# Designing an antibody Fv against a DUF3568 family protein

The target is a DUF3568 family protein from Planctomycetota; the sequence may represent just one domain. The site spans helical surfaces and an adjoining loop and strand.

Target sequence: MDLCMKKGLCFMMPKNLLYIALLGITLFSNYGCVATLLVGGGAGAGTVAYLKGELKSTEEASIGSVWQAAHRAMKDLGFIVTNEEKNNLSAKLIAHGSEDTKIEINLESVSARLTNVKIRVGVFGNESLSRLTLERIKKHL

Starting Fv: VH: DVQLQESGPSLVKPSQTLSLTCSVTGDSVSDNALSWIRKFPGNRLEYMGYVSILGIIYYNPSLKSRISITRDTSKNQYYLDLNSVTTEDTATYYCANWELDYWGQGTLVTVSA VL: DIVLTQSPATLSVTPGNSVSLSCRASQSVDTFLHWYQQKSHESPRLLIKAASTLFSGIPSRFSGSGSGTDFTLSINSVETEDFGMYFCQQNKDQFYTFGGGTKLEIK

Computed backbone of the complex, before any changes:
């Protein structure tokens, strides 16, 4: 979390290195606003990414804790869990809401304190509902 | 802090509609699913239904023909209507969040002729 | 409908002694089982979440155990403020149900 700037390291740099550091800061501000913040923001959370209709996130919690949080998230949204499979290493939850909207959540244990989460809504994906689902999961961790 | 307050009539005649309001302060209606619960004389609790943060509503099957739950997100209020009441509907009525960790104080509704 | 059966219906105890309350579900609720206390003229108060997690602000003399269909609420060294009604509640599916309650009273 703490940056080198708090220790005054940038002040001691040569002018050429200061220019390179400022260029790097500018790139960080422009390029990494959303993805970089998400990678560095959580307690052990990894990158949150949405690709090909699937939202992926790594959460700092056991698979059991994320499983409980996922069920609570379905209740928050009013989705009915219709299928579930779980063991110590992976889990899958399928839930249905109004108008046959389907949420599929896949969990994979990375370690005792890290779980990969994959969320897919419908056949074609729905990014806003996928992100809301993740937000509700995180509120229950 | 989240606070929930039930309001409405304390006396309703048989065959009429019981109508209650739950007012939410300190949090947004859009952030919580909200439940209605009642406690009968004799300490039996019955879950009546809830509305999700997306506005999806679930009713206890035993009440489904008579119950309506609605909300108004601009007023942070939830509403319960129970039609065609009988003396068997005399109870203390509560609103609570989905996880039932924040409860209103409850309001006693008596159904009598 | 998932039926929750609590036993005993009434439990008399001398303060300082320990007790256990039972809740049995008609089908598995995994760990989606919660315990509430209700004293006269008060709203229910959550004690134990998800079978065994002590809710914030609840004294550590309360504990919960179980999964699936059989659940226990334990109170070590009952205090006078603990007397009242105790309910279990399941939220495994969208049609939540409560147990019939156990009345904890002074012996």
């Amino acid at each position: 979390m703490d940056l080198c700037m708090k220790k005054g390291l940038c002040f001691m740099m040569p002018k050429n290195l200061l220019y390179i550091a400022l260029l790097g800061i500018t790139l960080f501000s422009n390029y990494g606003c959303v993805a970089t913040l998400l990678v560095g923001g959580g307690a052990g959370a990894g990158t949150v990414a949405y690709l090909k209709g699937e939202l992926k996130s790594t959460e700092e919690a056991s698979i059991g804790s994320v499983w409980q949080a996922a069920h609570r998230a379905m209740k928050d949204l009013g989705f009915i869990v219709t299928n579930e499979e779980k063991n110590n290493l992976s889990a899958k939850l399928i839930a249905h809401g109004s108008e046959d909207t389907k949420i599929e959540i896949n969990l994979e244990s990375v370690s005792a304190r890290l779980t990969n989460v994959k969320i897919r809504v419908g056949v074609f994906g729905n990014e806003s509902l996928s992100r809301l689902t993740l937000e509700r999961i995180k509120k229950h961790l | 802090d989240v606070q929930l307050q039930e309001s409405g009539p304390s006396l309703v005649k048989p065959s009429q509609t019981l109508s209650l309001t739950c007012s939410v302060t300190g949090d947004s209606v859009s952030d919580n699913a909200l439940s209605w619960i009642r406690k009968f004389p004799g300490n039996r609790l019955e879950y009546m239904g809830y509305v999700s943060i997306l506005g999806i509503i679930y009713y206890n099957p035993s009440l489904k023909s008579r119950i309506s739950i609605t909300r108004d997100t601009s007023k942070n209020q939830y509403y319960l209507d129970l039609n065609s009441v009988t003396t068997e509907d005399t109870a203390t009525y509560y609103c609570a969040n989905w996880e039932l960790d924040y409860w209103g104080q409850g309001t006693l509704v008596t159904v009598s002729a | 409908d998932i039926v929750l059966t609590q036993s005993p219906a009434t439990l008399s105890v001398t303060p300082g002694n320990s007790v256990s309350l039972s809740c049995r579900a008609s089908q598995s609720v995994d760990t989606f089982l919660h315990w509430y206390q209700q004293k006269s003229h008060e709203s229910p108060r959550l004690l134990i979440k998800a079978a065994s997690t002590l809710f914030s602000g609840i004294p550590s003399r309360f504990s919960g155990s179980g999964s699936g269909t059989d659940f226990t609420l334990s109170i070590n060294s009952v205090e006078t403020e603990d007397f009242g009604m105790y309910f279990c509640q399941q939220n495994k599916d969208q049609f939540y149900t409560f147990g019939g309650g156990t009345k904890l009273e002074i012996k």

All structures and binding outcomes here come from computation, not from experiments. Binder residues are marked VH or VL and numbered sequentially along each chain; unmarked residues belong to the target.

## 1. VH Y58L

In CDR-H2, VH Tyr58 rests against Gly78 and Ile80 and hydrogen-bonds to the Gly78 backbone. What happens when leucine replaces it?

The design performs about like the starting Fv in silico, so the start remains the running best. Leucine keeps the packing without the hydrogen bond, and VL Lys92 loses its backbone bond to Lys75. Nonpolar contact seems sufficient at VH 58.

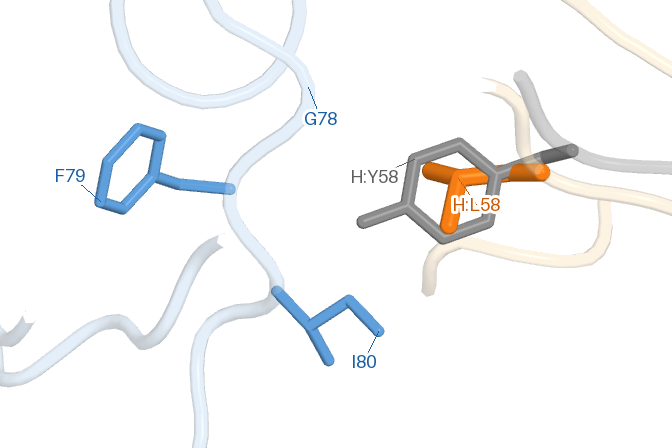
VH Y58L beside Gly78, Phe79 and Ile80, with the old side chain gray, the new one orange and target residues blue. Each close-up shows one of several predicted models, with close polar atoms joined by dashes; the text follows the consensus of the predictions, so the two can differ.

## 2. VH I56Q / VL T31Y

VH Ile56 in CDR-H2 lies against Gly78, while VL Thr31 in CDR-L1 hydrogen-bonds to Gln68. How do glutamine and tyrosine fare?

The pair is predicted to weaken binding greatly, and no reliable pose emerges. Glutamine may be too polar or tyrosine too bulky, but their effects cannot be separated.

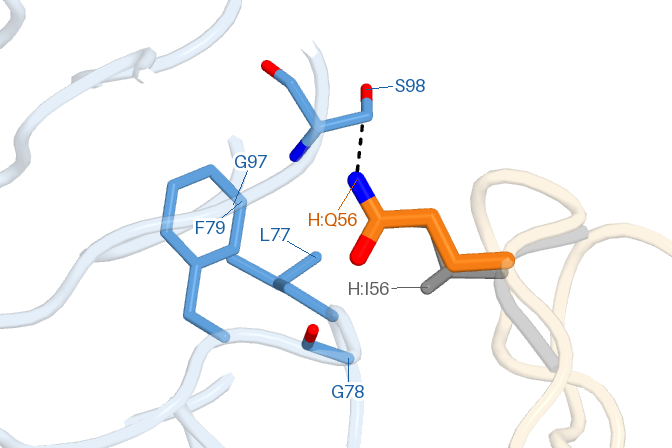
VH I56Q near Leu77, Gly78, Phe79, Gly97 and Ser98.

## 3. VL T31L

What if VL Thr31, which hydrogen-bonds to Gln68, becomes leucine?

Predicted binding is essentially unchanged. Leucine only grazes Gln68, and VH Asp31 loses its backbone bond to Arg136. The threonine's hydrogen bond appears dispensable.

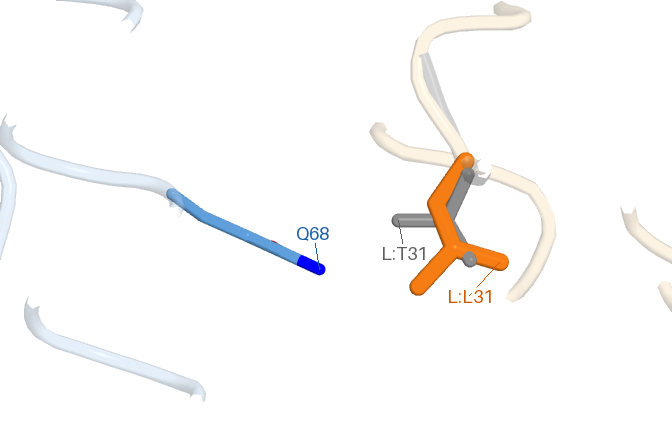
VL T31L beside Gln68.

## 4. VL K92Y

VL Lys92 in CDR-L3 forms a salt bridge with Glu84 and a backbone hydrogen bond to Lys75. What does tyrosine do here?

This design underperforms the running best in silico. Tyrosine makes only faint contact with either partner. Since design 1 loses the backbone bond without apparent cost, the missing charge pair is a likelier cause.

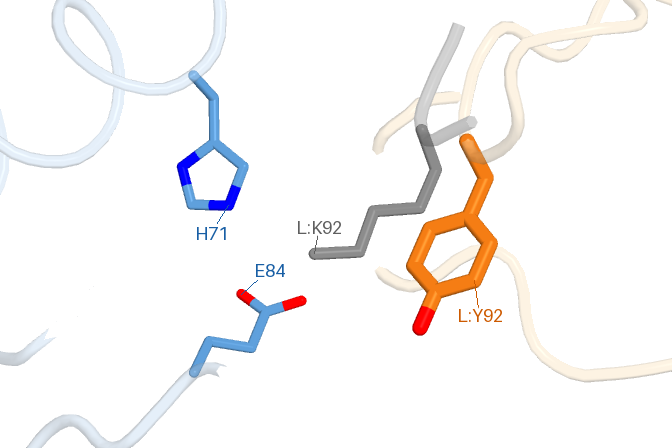
VL K92Y near His71 and Glu84.

## 5. VH D31T

VH Asp31 in CDR-H1 hydrogen-bonds to Arg136 through its backbone. Does a switch to threonine matter?

In silico, it makes little difference. Threonine has no lasting contact with the target, suggesting that this bond contributes little.

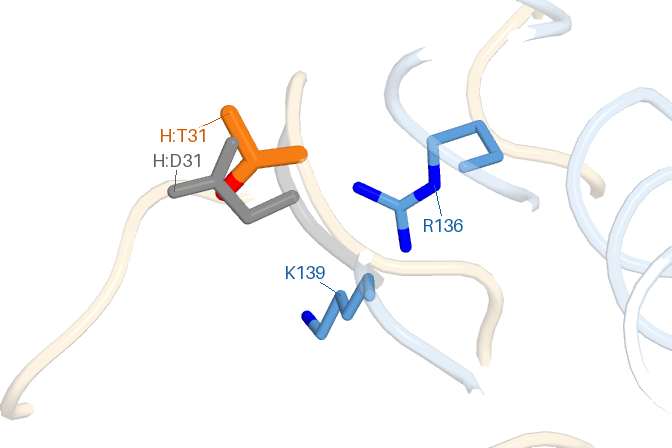
VH D31T near Arg136 and Lys139.

## 6. VH Y50F/E99P

VH Tyr50 in CDR-H2 hydrogen-bonds to the Lys75 backbone, and VH Glu99 in CDR-H3 to His140. What follows from substituting phenylalanine and proline?

The design falls far below the running best in silico and has no dependable pose. Phenylalanine lacks the bonding hydroxyl, while proline removes a charge and constrains the loop. Either could be responsible.

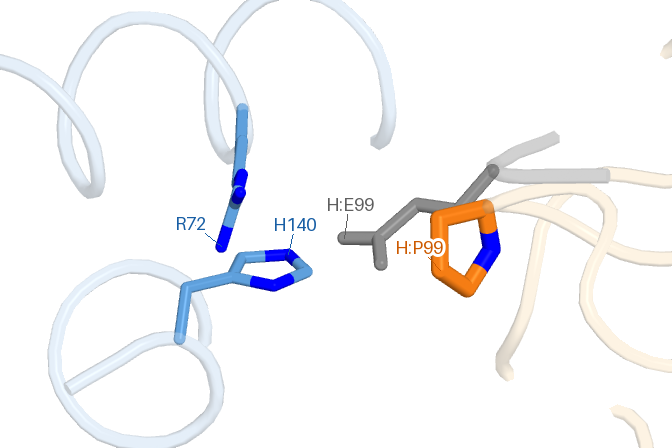
VH E99P overlaid on the earlier pose, near Arg72 and His140.

## 7. VH S52R / VL F32W

VH Ser52 in CDR-H2 sits against Leu77 and hydrogen-bonds to its backbone. VL Phe32 in CDR-L1 contacts Gln68 and His71. What is the effect of arginine and tryptophan?

Predicted binding weakens sharply, with no trustworthy placement of the Fv. Both side chains grow, so crowding is plausible, though neither mutation can be singled out.

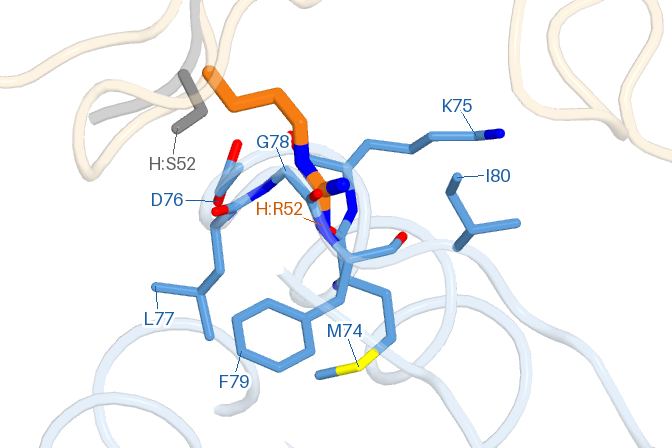
VH S52R overlaid on the earlier pose, beside target residues Met74 through Ile80.

## 8. VL T31N

How does asparagine compare with VL Thr31 as a hydrogen-bond partner for Gln68?

The two are about level in silico. The amide preserves the bond, while VL Asp30 comes near the similarly charged Glu84. Together with design 3, this suggests that VL 31 accepts modestly sized side chains, polar or not.

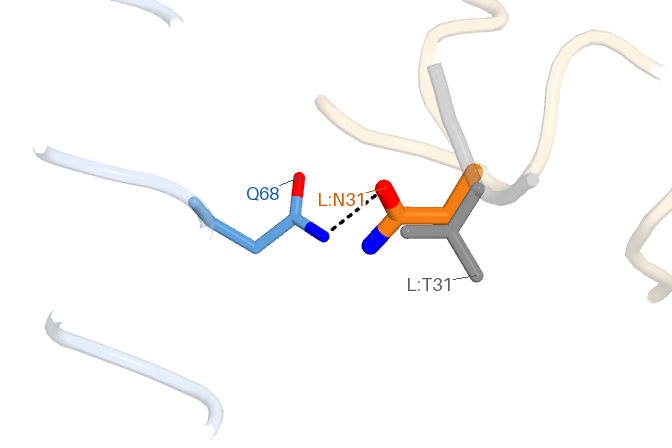
VL T31N beside Gln68.

## 9. VL Y96I

VL Tyr96 in CDR-L3 leans on Lys75. What changes with isoleucine?

Predicted binding holds roughly steady. Isoleucine makes no persistent target contact, and the bond from VH Asp31 to Arg136 disappears. The ring seems unnecessary, perhaps because other binder residues also hold Lys75.

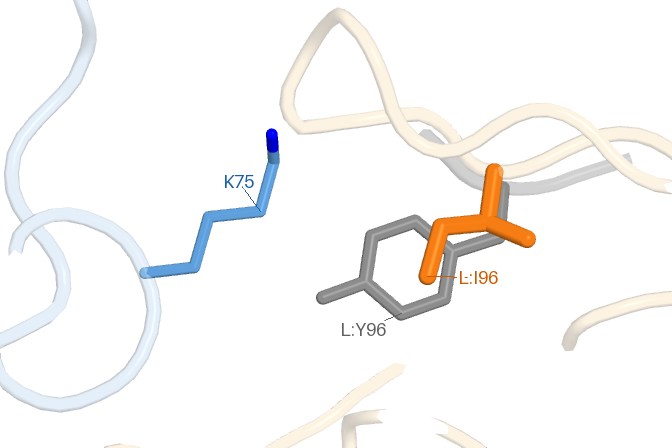
VL Y96I near Lys75.

## 10. VH L34W/Y58L

VH Leu34 in CDR-H1 has no stable target contact, while VH Tyr58 touches Gly78 and Ile80 and bonds to the Gly78 backbone. What do tryptophan and leucine do together?

The design outperforms the running best in silico and replaces it, so both mutations carry forward. VH Leu58 keeps the packing, and VH Trp34 makes no lasting contact. VH Asp31, VH Ile53 and VH Glu99 lose their links to Arg136, Leu77 and His140, respectively.

These contacts do not explain the gain. Because Y58L alone is neutral, L34W is implicated, by itself or in combination, perhaps through reshaping the loops from within.

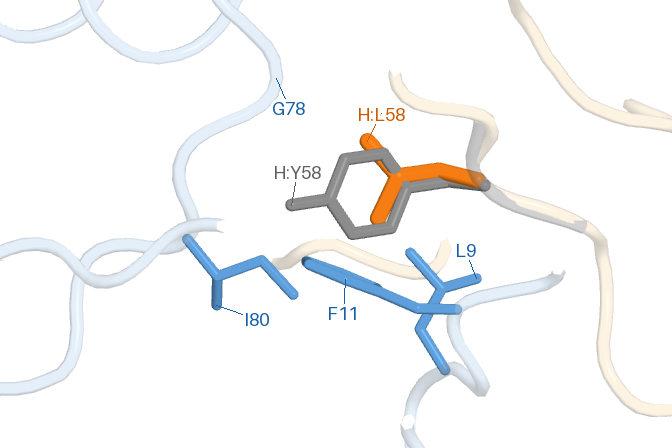
VH Y58L near Leu9, Phe11, Gly78 and Ile80, with the old binder overlaid on the new pose.

## 11. VH A33P

VH Ala33 in CDR-H1 just brushes Asp76. How does proline fare?

It roughly ties the running best in silico and is not kept. The pose shifts: proline presses against Asp76, VH Asn32 hydrogen-bonds to Arg136 and Lys139, and VH Ile53 regains Leu77. Extra contacts evidently need not strengthen predicted binding.

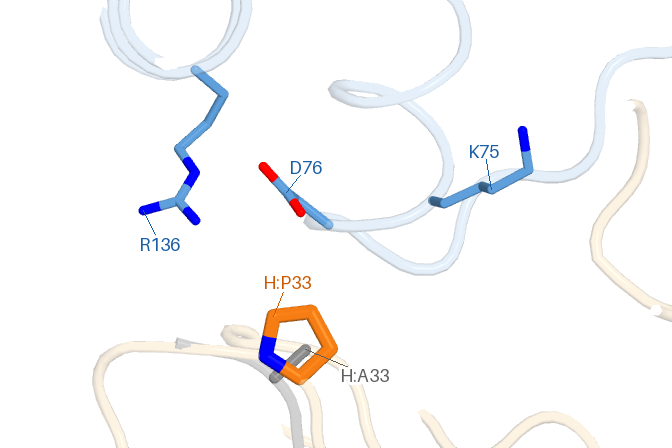
VH A33P near Lys75, Asp76 and Arg136.

## 12. VH W98L

In the running best, VH Trp98 of CDR-H3 lies against Arg72 and Lys75 and hydrogen-bonds to Asp76. What happens with leucine?

The mutation is predicted to strengthen binding and joins the running best. Leucine retains only the Lys75 contact. VL Lys49 in the framework now touches Arg72, and VH Glu99 meets His140, though it also nears the negative Asp76. A smaller nonpolar group may still cover the hydrocarbon stem of Lys75 while letting its neighbors settle.

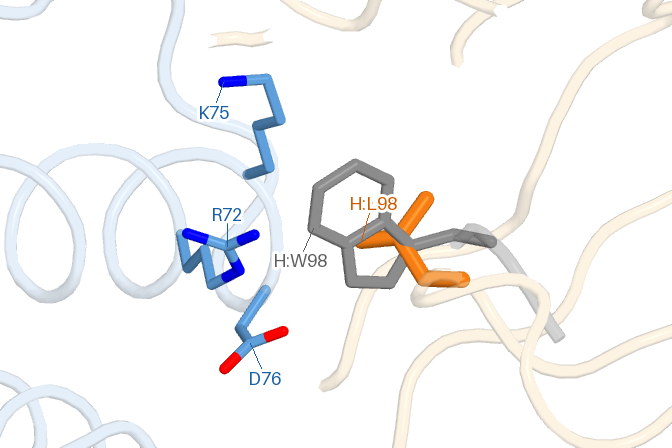
VH W98L near Arg72, Lys75 and Asp76.

## 13. VL F32T

VL Phe32 rests on Gln68 and His71. What is the effect of threonine in its place?

This design outperforms the running best in silico and succeeds it. Threonine scarcely reaches Gln68, but VH Tyr50 now packs against Gly78, and VL Gln94 in CDR-L3 touches Lys75 and hydrogen-bonds to the Phe79 backbone. Meanwhile, VL Thr31 loses its bond to Gln68, VL Lys49 its packing against Arg72, and VH Glu99 its contact with His140. Removing the ring may let the Fv seat more closely around Lys75 and the following loop.

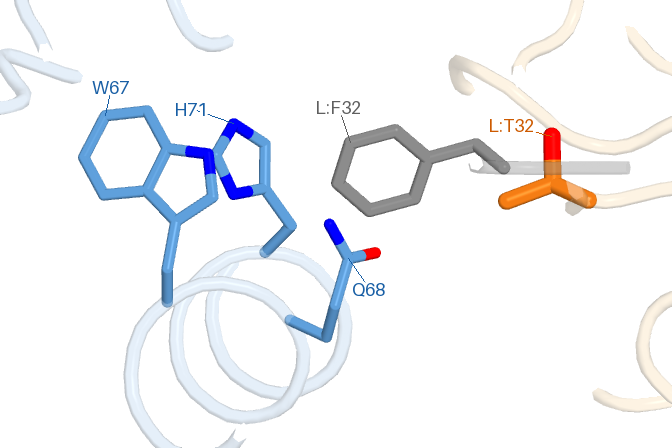
VL F32T near Trp67, Gln68 and His71.

## 14. VH A33F / VL D93E

VH Ala33 lightly touches Asp76, and VL Asp93 in CDR-L3 lightly touches Lys75. What comes of lengthening them to phenylalanine and glutamate?

The design underperforms by a wide margin in silico, yields no credible pose and is dropped. A phenyl ring may not fit where alanine and proline do, but the glutamate could also be at fault.

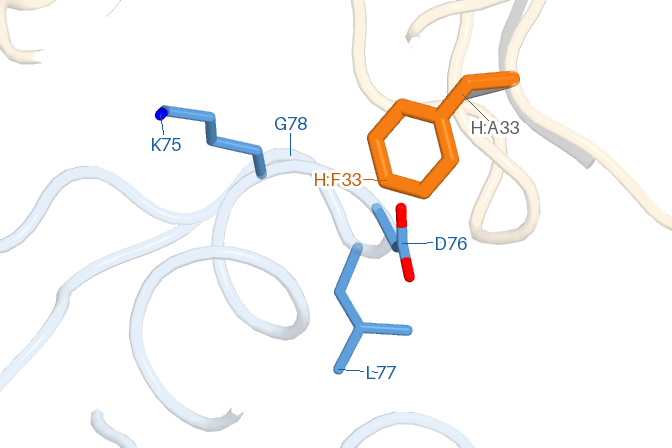
VH A33F overlaid on the earlier pose, near Lys75, Asp76, Leu77 and Gly78.

## What this target wants from a binder

Design 13 is the best overall, combining VH L34W/Y58L/W98L with VL F32T. It far outperforms the start in silico, with a confidently predicted interface.

Final Fv: VH: DVQLQESGPSLVKPSQTLSLTCSVTGDSVSDNAWSWIRKFPGNRLEYMGYVSILGIILYNPSLKSRISITRDTSKNQYYLDLNSVTTEDTATYYCANLELDYWGQGTLVTVSA VL: DIVLTQSPATLSVTPGNSVSLSCRASQSVDTTLHWYQQKSHESPRLLIKAASTLFSGIPSRFSGSGSGTDFTLSINSVETEDFGMYFCQQNKDQFYTFGGGTKLEIK

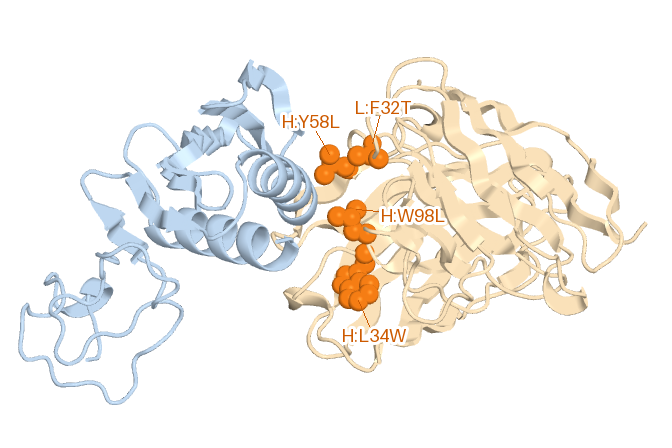
The final complex, with the target pale blue, the binder pale orange and side chains that differ from the start as orange spheres.

The predictions favor a grip on Lys75 through Ile80, anchored by hydrogen bonds to the target's backbone. VH Tyr50 bonds to Lys75 through its hydroxyl, the small VH Ser52 to Leu77, the VH Ile53 backbone to Asp76, and the VL Gln94 to Phe79. The VL Asn91 backbone also bonds to Lys75.

Aliphatic side chains supply much of the packing: VH Leu54 against Leu77 and Leu129, VH Ile56 against Gly78 and Ser98, VH Leu58 against Gly78 and Ile80, and VH Leu98 against Lys75. At the edges, VH Asn32 hydrogen-bonds to Arg136 and the acidic VH Glu99 pairs with Arg72.

The predictions prefer leucine at VH 98 and threonine at VL 32 to the original aromatics, and favor VH Trp34 alongside VH Leu58. VH 31, VL 31 and VL 96 tolerate the substitutions tried singly. They argue against tyrosine at VL 92, although the lysine's salt bridge is absent from the final interface. Added bulk at VH 33, VH 52 or VL 32 and changes to VH Tyr50, VH Ile56 or VH Glu99 call for caution, though that evidence comes only from paired mutations.